The binder covered a patch of the MITD1 C-terminal phospholipase D-like domain-containing protein from Heligmosomoides polygyrus where two helices met neighbouring loops. Valine and proline side chains lay there among polar and charged groups.

Target sequence: MEQRKIEANSVGHGYDKIFGRCLDEKLTAVHVQDAYVCAHHQIMNFVRFCELVVSGAPNIRCINLLTGMEGRNSQSAFDELARSLEKVNVVLKVEFSSSLHDREIRFNNGWIVKIGRGLDYFKNPGKYVLGASDLNFRPCHETIVDIMRQKK

Starting binder, a 64-residue minibinder: SDEEKVKKYKKKFEEALKIYAETGSNEAEVRKLYYLLRGAAKRAGDLKTAAYAEKKHQEFEASQ

Co-folded model of the target and the binder:
């Protein structure tokens, strides 16, 4: 088990730095549980997470999202992402729940990552600034990251 | 290593493109290997291979 603290206003904490070690040839499915994947920027963060998974896990077949009921208002965005992932033979499954409390990401190769702020730990970027596109340049909110490996 | 992955994925990417050219199918494999190759190349600092992959991918998508 490893715990990291992302300091307020720090940079260099893109998803590749947090999740890169979780991506390998054994990974075929990822389960994202986060009540707050509903606003445009939150969905864009989820898209970026999916991009990382596709670029780092050659045998990935399925990405699952369980999010809050407000995410239903964004079904067209999830449908668009699902069509994009189908182009690389990855199935996106999105479910909605009113009883979510924990934010965690489970990789079926045994990795579990818990982030206090979920995927939404970046501060809002300016429009024409460093960090508008590349999350490794984007300042962060303070949050705790727990990275665990589960043995069977 | 990422350098080893660049070599492996570049070979596989080129093979996938050849299969597509010969059969008219294999689109998903071409796209997946593009992302894998681009990802490995960027991590390895191999900007030349990353640019090569992007050019081939753009040409492929334009043909769709």
């Amino acid at each position: 088990m490893e715990q990291r603290k992302i300091e307020a206003n720090s940079v260099g904490h893109g998803y590749d730095k947090i999740f890169g070690r979780c991506l390998d040839e054994k990974l075929t499915a990822v389960h994202v549980q986060d009540a707050y994947v509903c606003a445009h920027h939150q969905i864009m963060n989820f898209v970026r997470f999916c991009e990382l998974v596709v670029s780092g896990a050659p045998n990935i077949r399925c990405i699952n999202l369980l999010t809050g009921m407000e995410g239903r208002n964004s079904q067209s965005a999830f449908d668009e992402l699902a069509r994009s992932l189908e182009k690389v033979n990855v199935v996106l499954k999105v479910e909605f729940s009113s009883s979510l409390h924990d934010r965690e990401i489970r990789f079926n190769n045994g990795w579990i990552v818990k982030i206090g702020r979920g995927l939404d730990y970046f501060k809002n970027p300016g429009k024409y600034v460093l960090g508008a596109s590349d999350l490794n340049f984007r300042p962060c909110h303070e949050t705790i990251v727990d990275i665990m490996r589960q043995k069977k | 290593s990422d350098e080893e992955k660049v070599k492996k994925y570049k070979k596989k990417f080129e093979e996938a493109l050849k299969i597509y050219a010969e059969t008219g199918s294999n689109e998903a494999e071409v796209r997946k290997l593009y992302y894998l190759l681009r990802g490995a190349a960027k991590r390895a600092g191999d900007l030349k291979t990353a640019a090569y992959a992007e050019k081939k991918h753009q040409e492929f998508e334009a043909s769709q």

All structures and binding effects were computed, and none was measured. At the start, the binder's second helix lay against target V54, S55, P58, K87 and V88, while its first helix reached target E25. Each candidate was made from the baseline, the best design up to that point, and compared with it.

## Candidate 1: R31I

With R31I, in the binder's second helix, computed binding went down. Arginine had packed against target K87, and the mutant could not be placed reliably on the target. The shorter, branched isoleucine may have lacked the reach to lie along that lysine.

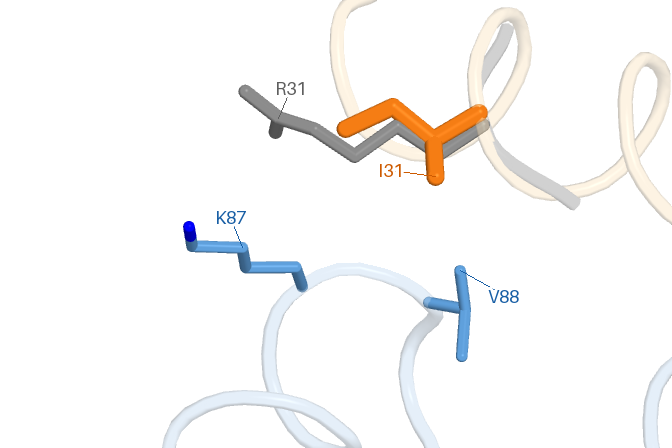
R31I near target K87 and V88, with the old side chain gray, the new one orange and target residues blue. Throughout, dashed lines are the polar contacts of just the one model drawn; some don't hold up in repeat predictions, and the text doesn't count them.

## Candidate 2: A28P

A28P, in the same helix, left predicted affinity about the same. Alanine had rested on target V88, and proline kept that contact while also touching target N89. Proline is often tolerated near the start of a helix, which may explain why it cost nothing here. The baseline was retained.

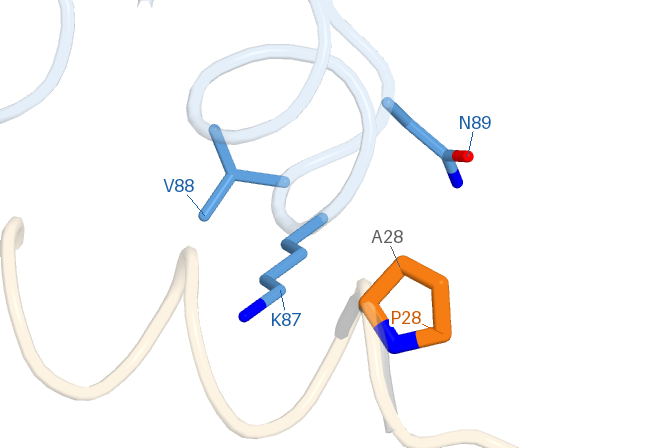
A28P beside target K87, V88 and N89.

## Candidate 3: Y35D

The Y35D candidate scored far below the baseline. In the middle of the second helix, tyrosine had covered target V54, S55 and V88; with aspartate, no dependable binding mode emerged. A short, charged side chain was probably a poor substitute for a broad ring over two valines.

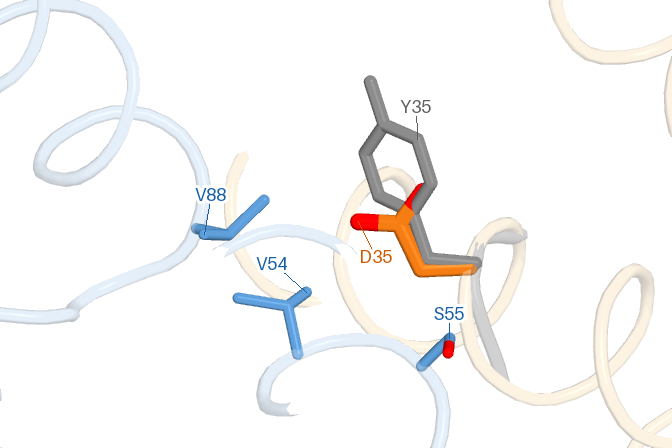
Y35D, laid onto the earlier design's pose, with target V54, S55 and V88.

## Candidate 4: L36E

L36E, at the next position along, sent computed binding sharply down. Leucine had packed against target S55 and P58, whereas the glutamate variant's position on the target was uncertain. Pressing a carboxylate against a proline ring would strip away water with little in return, a likely cause of the loss.

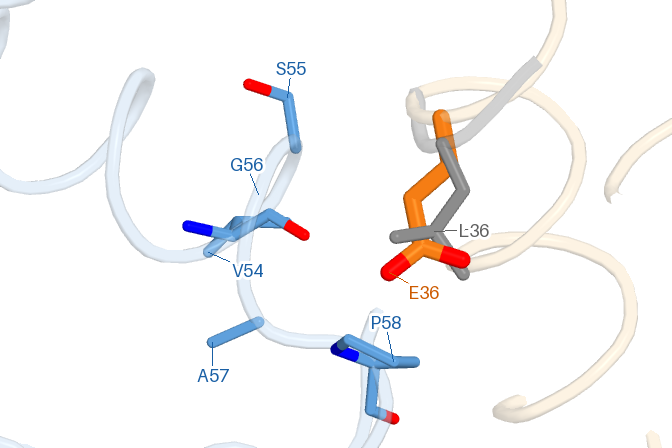
L36E beside the target stretch from V54 to P58.

## Candidate 5: R31Y

Predicted affinity was essentially unchanged by R31Y, and the baseline stayed. Tyrosine packed on target K87 as arginine had. Nearby, binder K32 moved its backbone hydrogen bond from target I60 to P58, and binder Y35 lost touch with target S55. Read alongside R31I, this suggested that position 31 needed reach more than positive charge.

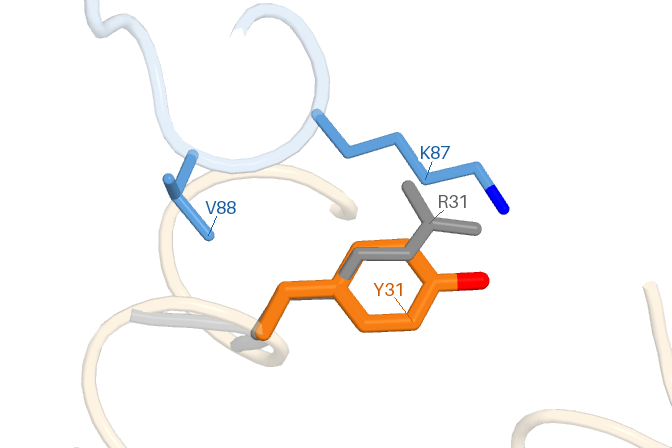
R31Y with target K87 and V88.

## Candidate 6: L36V

L36V increased predicted affinity and became the new baseline. Valine kept leucine's contacts with target S55 and P58. In the first helix, binder K8 and Y9 now packed against target E25, and Y9 also hydrogen-bonded to it. The smaller nonpolar side chain may have let the binder settle closer, without the charge that glutamate had brought.

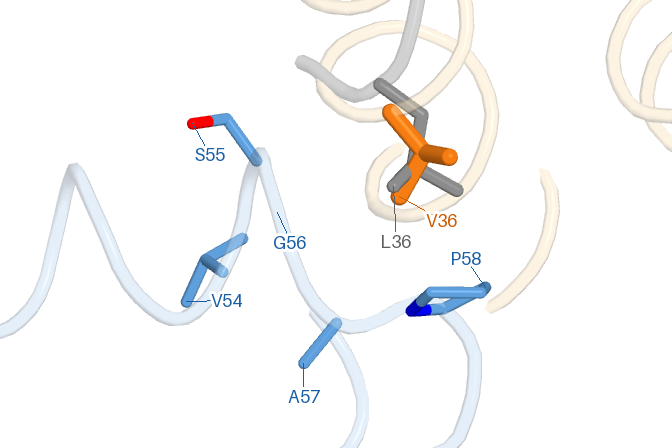
L36V against the target stretch from V54 to P58.

## Candidate 7: K8F/E27D

The pair K8F/E27D scored below the baseline. Binder K8 had packed on target E25 and formed a salt bridge with it, but phenylalanine made no lasting contact. Position 27, in the second helix, had no stable contact before or after, and binder E29 lost a hydrogen bond to target N89. The missing salt bridge was a plausible cause, though the mutations were not tested separately.

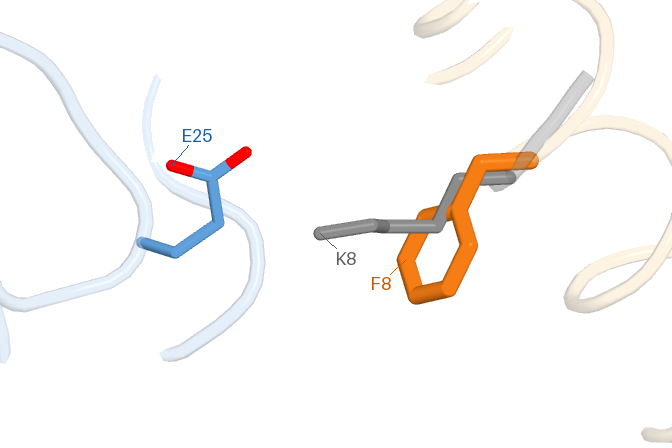
K8F near target E25.

## Candidate 8: K32R

Computed binding went down with K32R. From the second helix, lysine had hydrogen-bonded to the backbone of target P58 and I60 and packed on V88, despite the like charge of target R61 nearby. Arginine kept the P58 bond and V88 contact, but lost the I60 bond and lay against R61. Packing of binder K8 on target E25 and binder V36 on target S55 also disappeared. Lysine's compact tip apparently fitted this loop better than the broad guanidinium group.

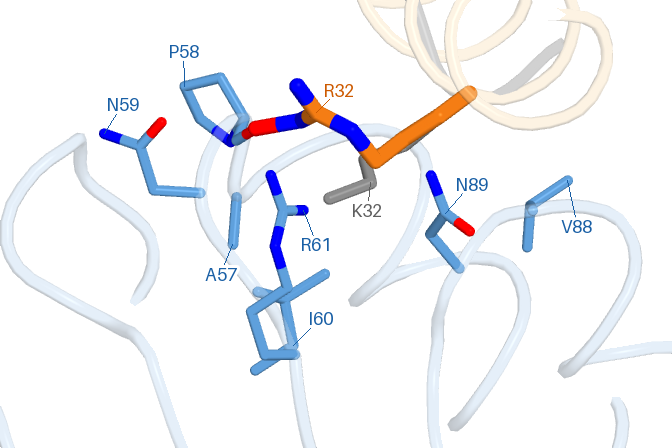
K32R with target P58, I60, R61 and V88.

## Candidate 9: Y9E/R31E

Y9E/R31E brought a large decrease in predicted affinity. Binder Y9 had hydrogen-bonded to target E25 and packed on E25 and P58, while binder R31 had lain against target K87. The double mutant found no well-defined placement. Glutamate at position 9 could have repelled E25, but the loss could not be assigned to either mutation alone.

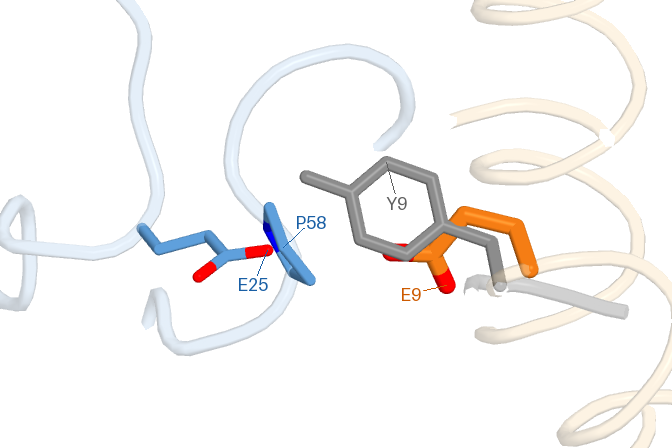
Y9E near target E25 and P58.

## Candidate 10: K8R/K12R

With K8R/K12R, both in the first helix, computed binding went up, and the pair entered the baseline. R8 preserved the salt bridge to target E25, though not lysine's packing there. R12 formed a hydrogen bond to target N59, where K12 had had no regular partner. Arginine's length and multiple donors may have helped span the gap, but the gain belonged to the pair.

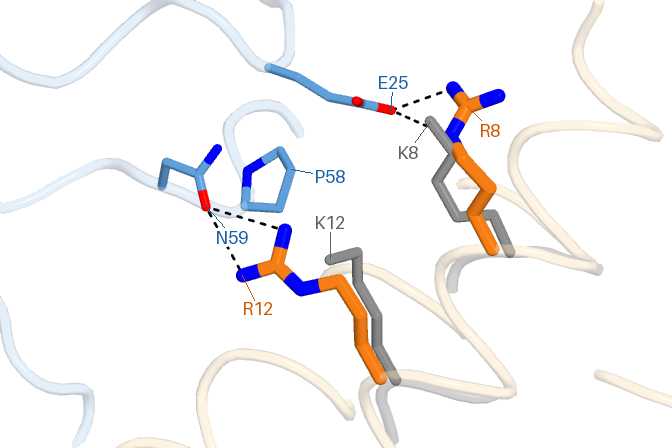
K8R/K12R with target E25, P58 and N59.

## Candidate 11: A28D/K32Y

A28D/K32Y scored well below the baseline, a large loss. Binder A28 had sat against target V88 and N89, and binder K32 had bonded to the backbone of target P58 and I60. The modelling gave no trustworthy arrangement for the mutant. Either a charge beside V88 or the replacement of lysine's ammonium group with a bulky ring could have been responsible.

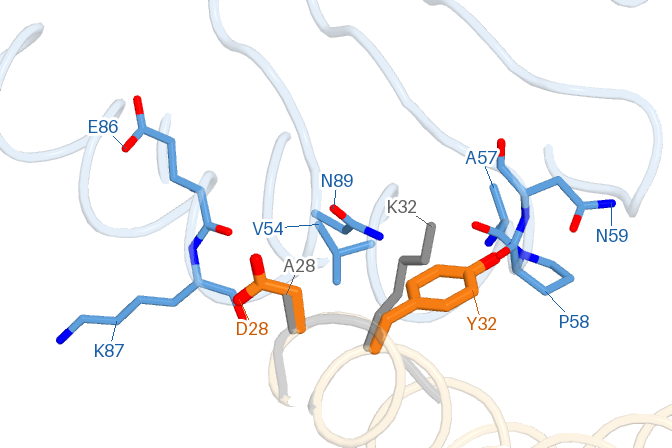
A28D/K32Y, laid onto the earlier design's pose, with target P58, N59, K87 and N89.

## Candidate 12: Y35P

Predicted affinity decreased steeply with Y35P. In this baseline the tyrosine had packed on target V88, and the proline variant could not be docked with any certainty. Besides removing the aromatic ring, proline probably disturbed backbone hydrogen bonding in mid-helix, a less forgiving place than position 28.

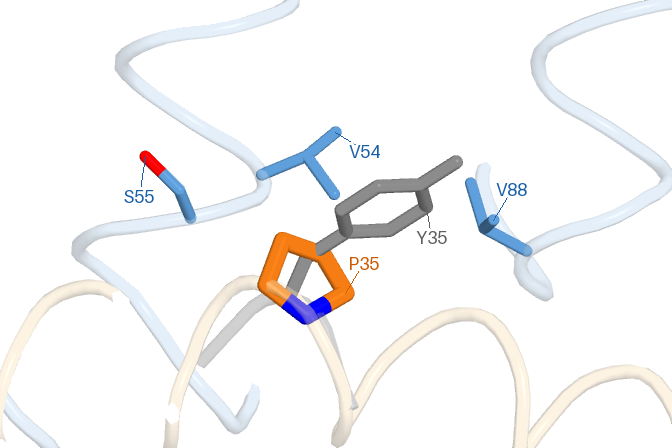
Y35P with target V54, S55 and V88.

## Candidate 13: G39A

The G39A candidate scored above the baseline and replaced it. Glycine, farther along the second helix, had made no consistent contact, whereas alanine's methyl group packed on target S55. Binder A28 also gained packing on target K87, and binder E29 formed a salt bridge with target R61. Alanine may have both filled a small gap and steadied the helix.

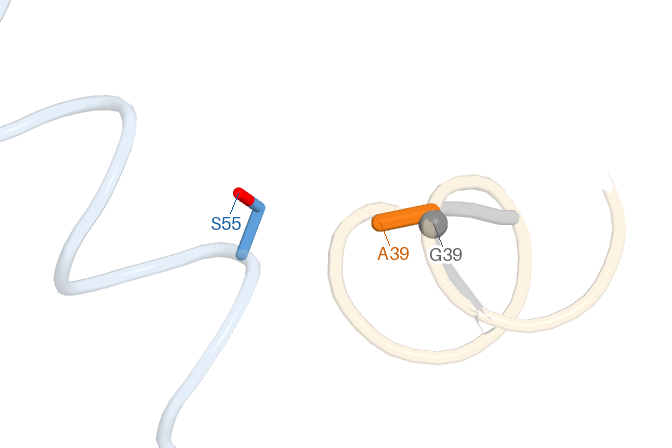
G39A beside target S55.

## Candidate 14: Y35R

For Y35R, computed binding went far down. Tyrosine had spanned target V54, S55 and V88, but arginine only grazed S55, and the salt bridge from binder E29 to target R61 was lost. Length alone seemed insufficient, as a flexible, charged chain did not reproduce the ring's packing.

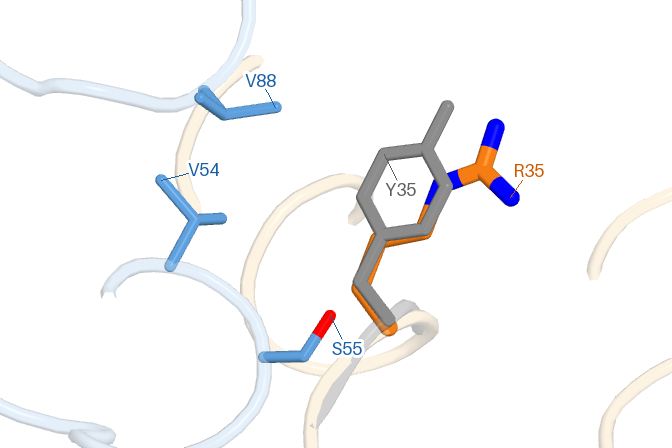
Y35R with target V54, S55 and V88.

## Candidate 15: Y35N

Y35N decreased predicted affinity by a wide margin. Asparagine merely brushed target V54, S55 and V88, where tyrosine had packed, and binder A28 lost its contact with target K87. Since this neutral residue fared badly too, the common thread at position 35 appeared to be loss of the large, flat surface.

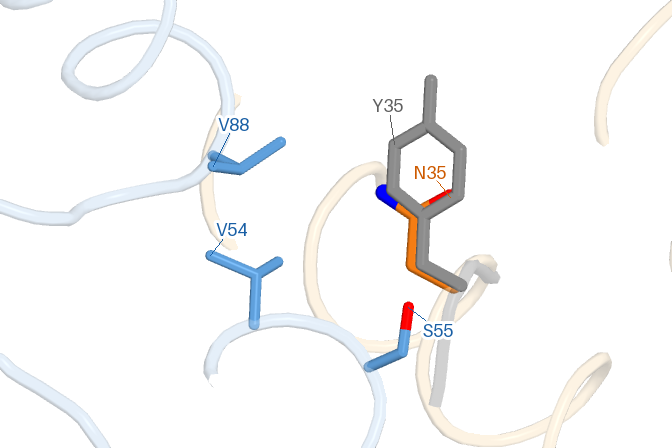
Y35N with target V54, S55 and V88.

## Candidate 16: K5R

K5R, early in the first helix, scored about level with the baseline and was not kept. Lysine had only skimmed target E25, and arginine made no persistent contact. The position probably lay too far out on the rim for this exchange to matter.

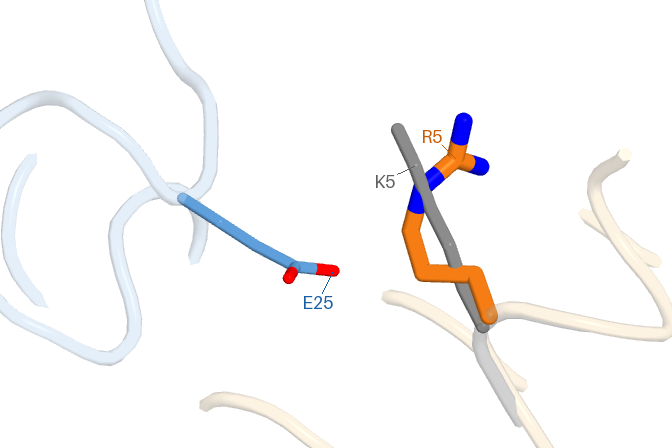
K5R near target E25.

## What the target favored

The best design was candidate 13, carrying K8R/K12R/L36V/G39A. It scored far above the starting binder, and its interface was predicted with confidence.

Final sequence: SDEEKVKRYKKRFEEALKIYAETGSNEAEVRKLYYVLRAAAKRAGDLKTAAYAEKKHQEFEASQ

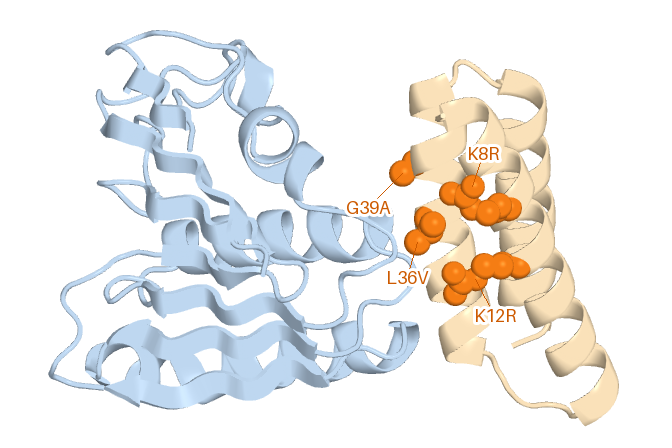
The final complex, with the target pale blue, the binder pale orange and side chains that differ from the start as orange spheres.

At the centre of the interface, the predictions favored tyrosine at binder position 35, covering target V54, S55 and V88. Small nonpolar residues suited its neighbours: valine at 36 against target S55 and P58, and alanine at 39 against S55. Lysine was preferred to arginine at 32, where it bonded to the backbone of target P58 and I60. Position 31 accepted a long or aromatic side chain along target K87, and 28 accepted alanine or proline against V88.

Around the edge, the favored design made polar contacts: binder R8 and Y9 with target E25, R12 with N59, and E29 with R61 and N89. Support for these was less direct, since positions 8, 9 and 12 changed only in pairs and 29 was never varied.

The predictions argued against charged, small polar or proline residues at binder position 35, glutamate at 36, isoleucine at 31 and arginine at 32. They also disfavored the paired mutations that removed K8's charge or placed acidic residues at 9 and 31 or at 28.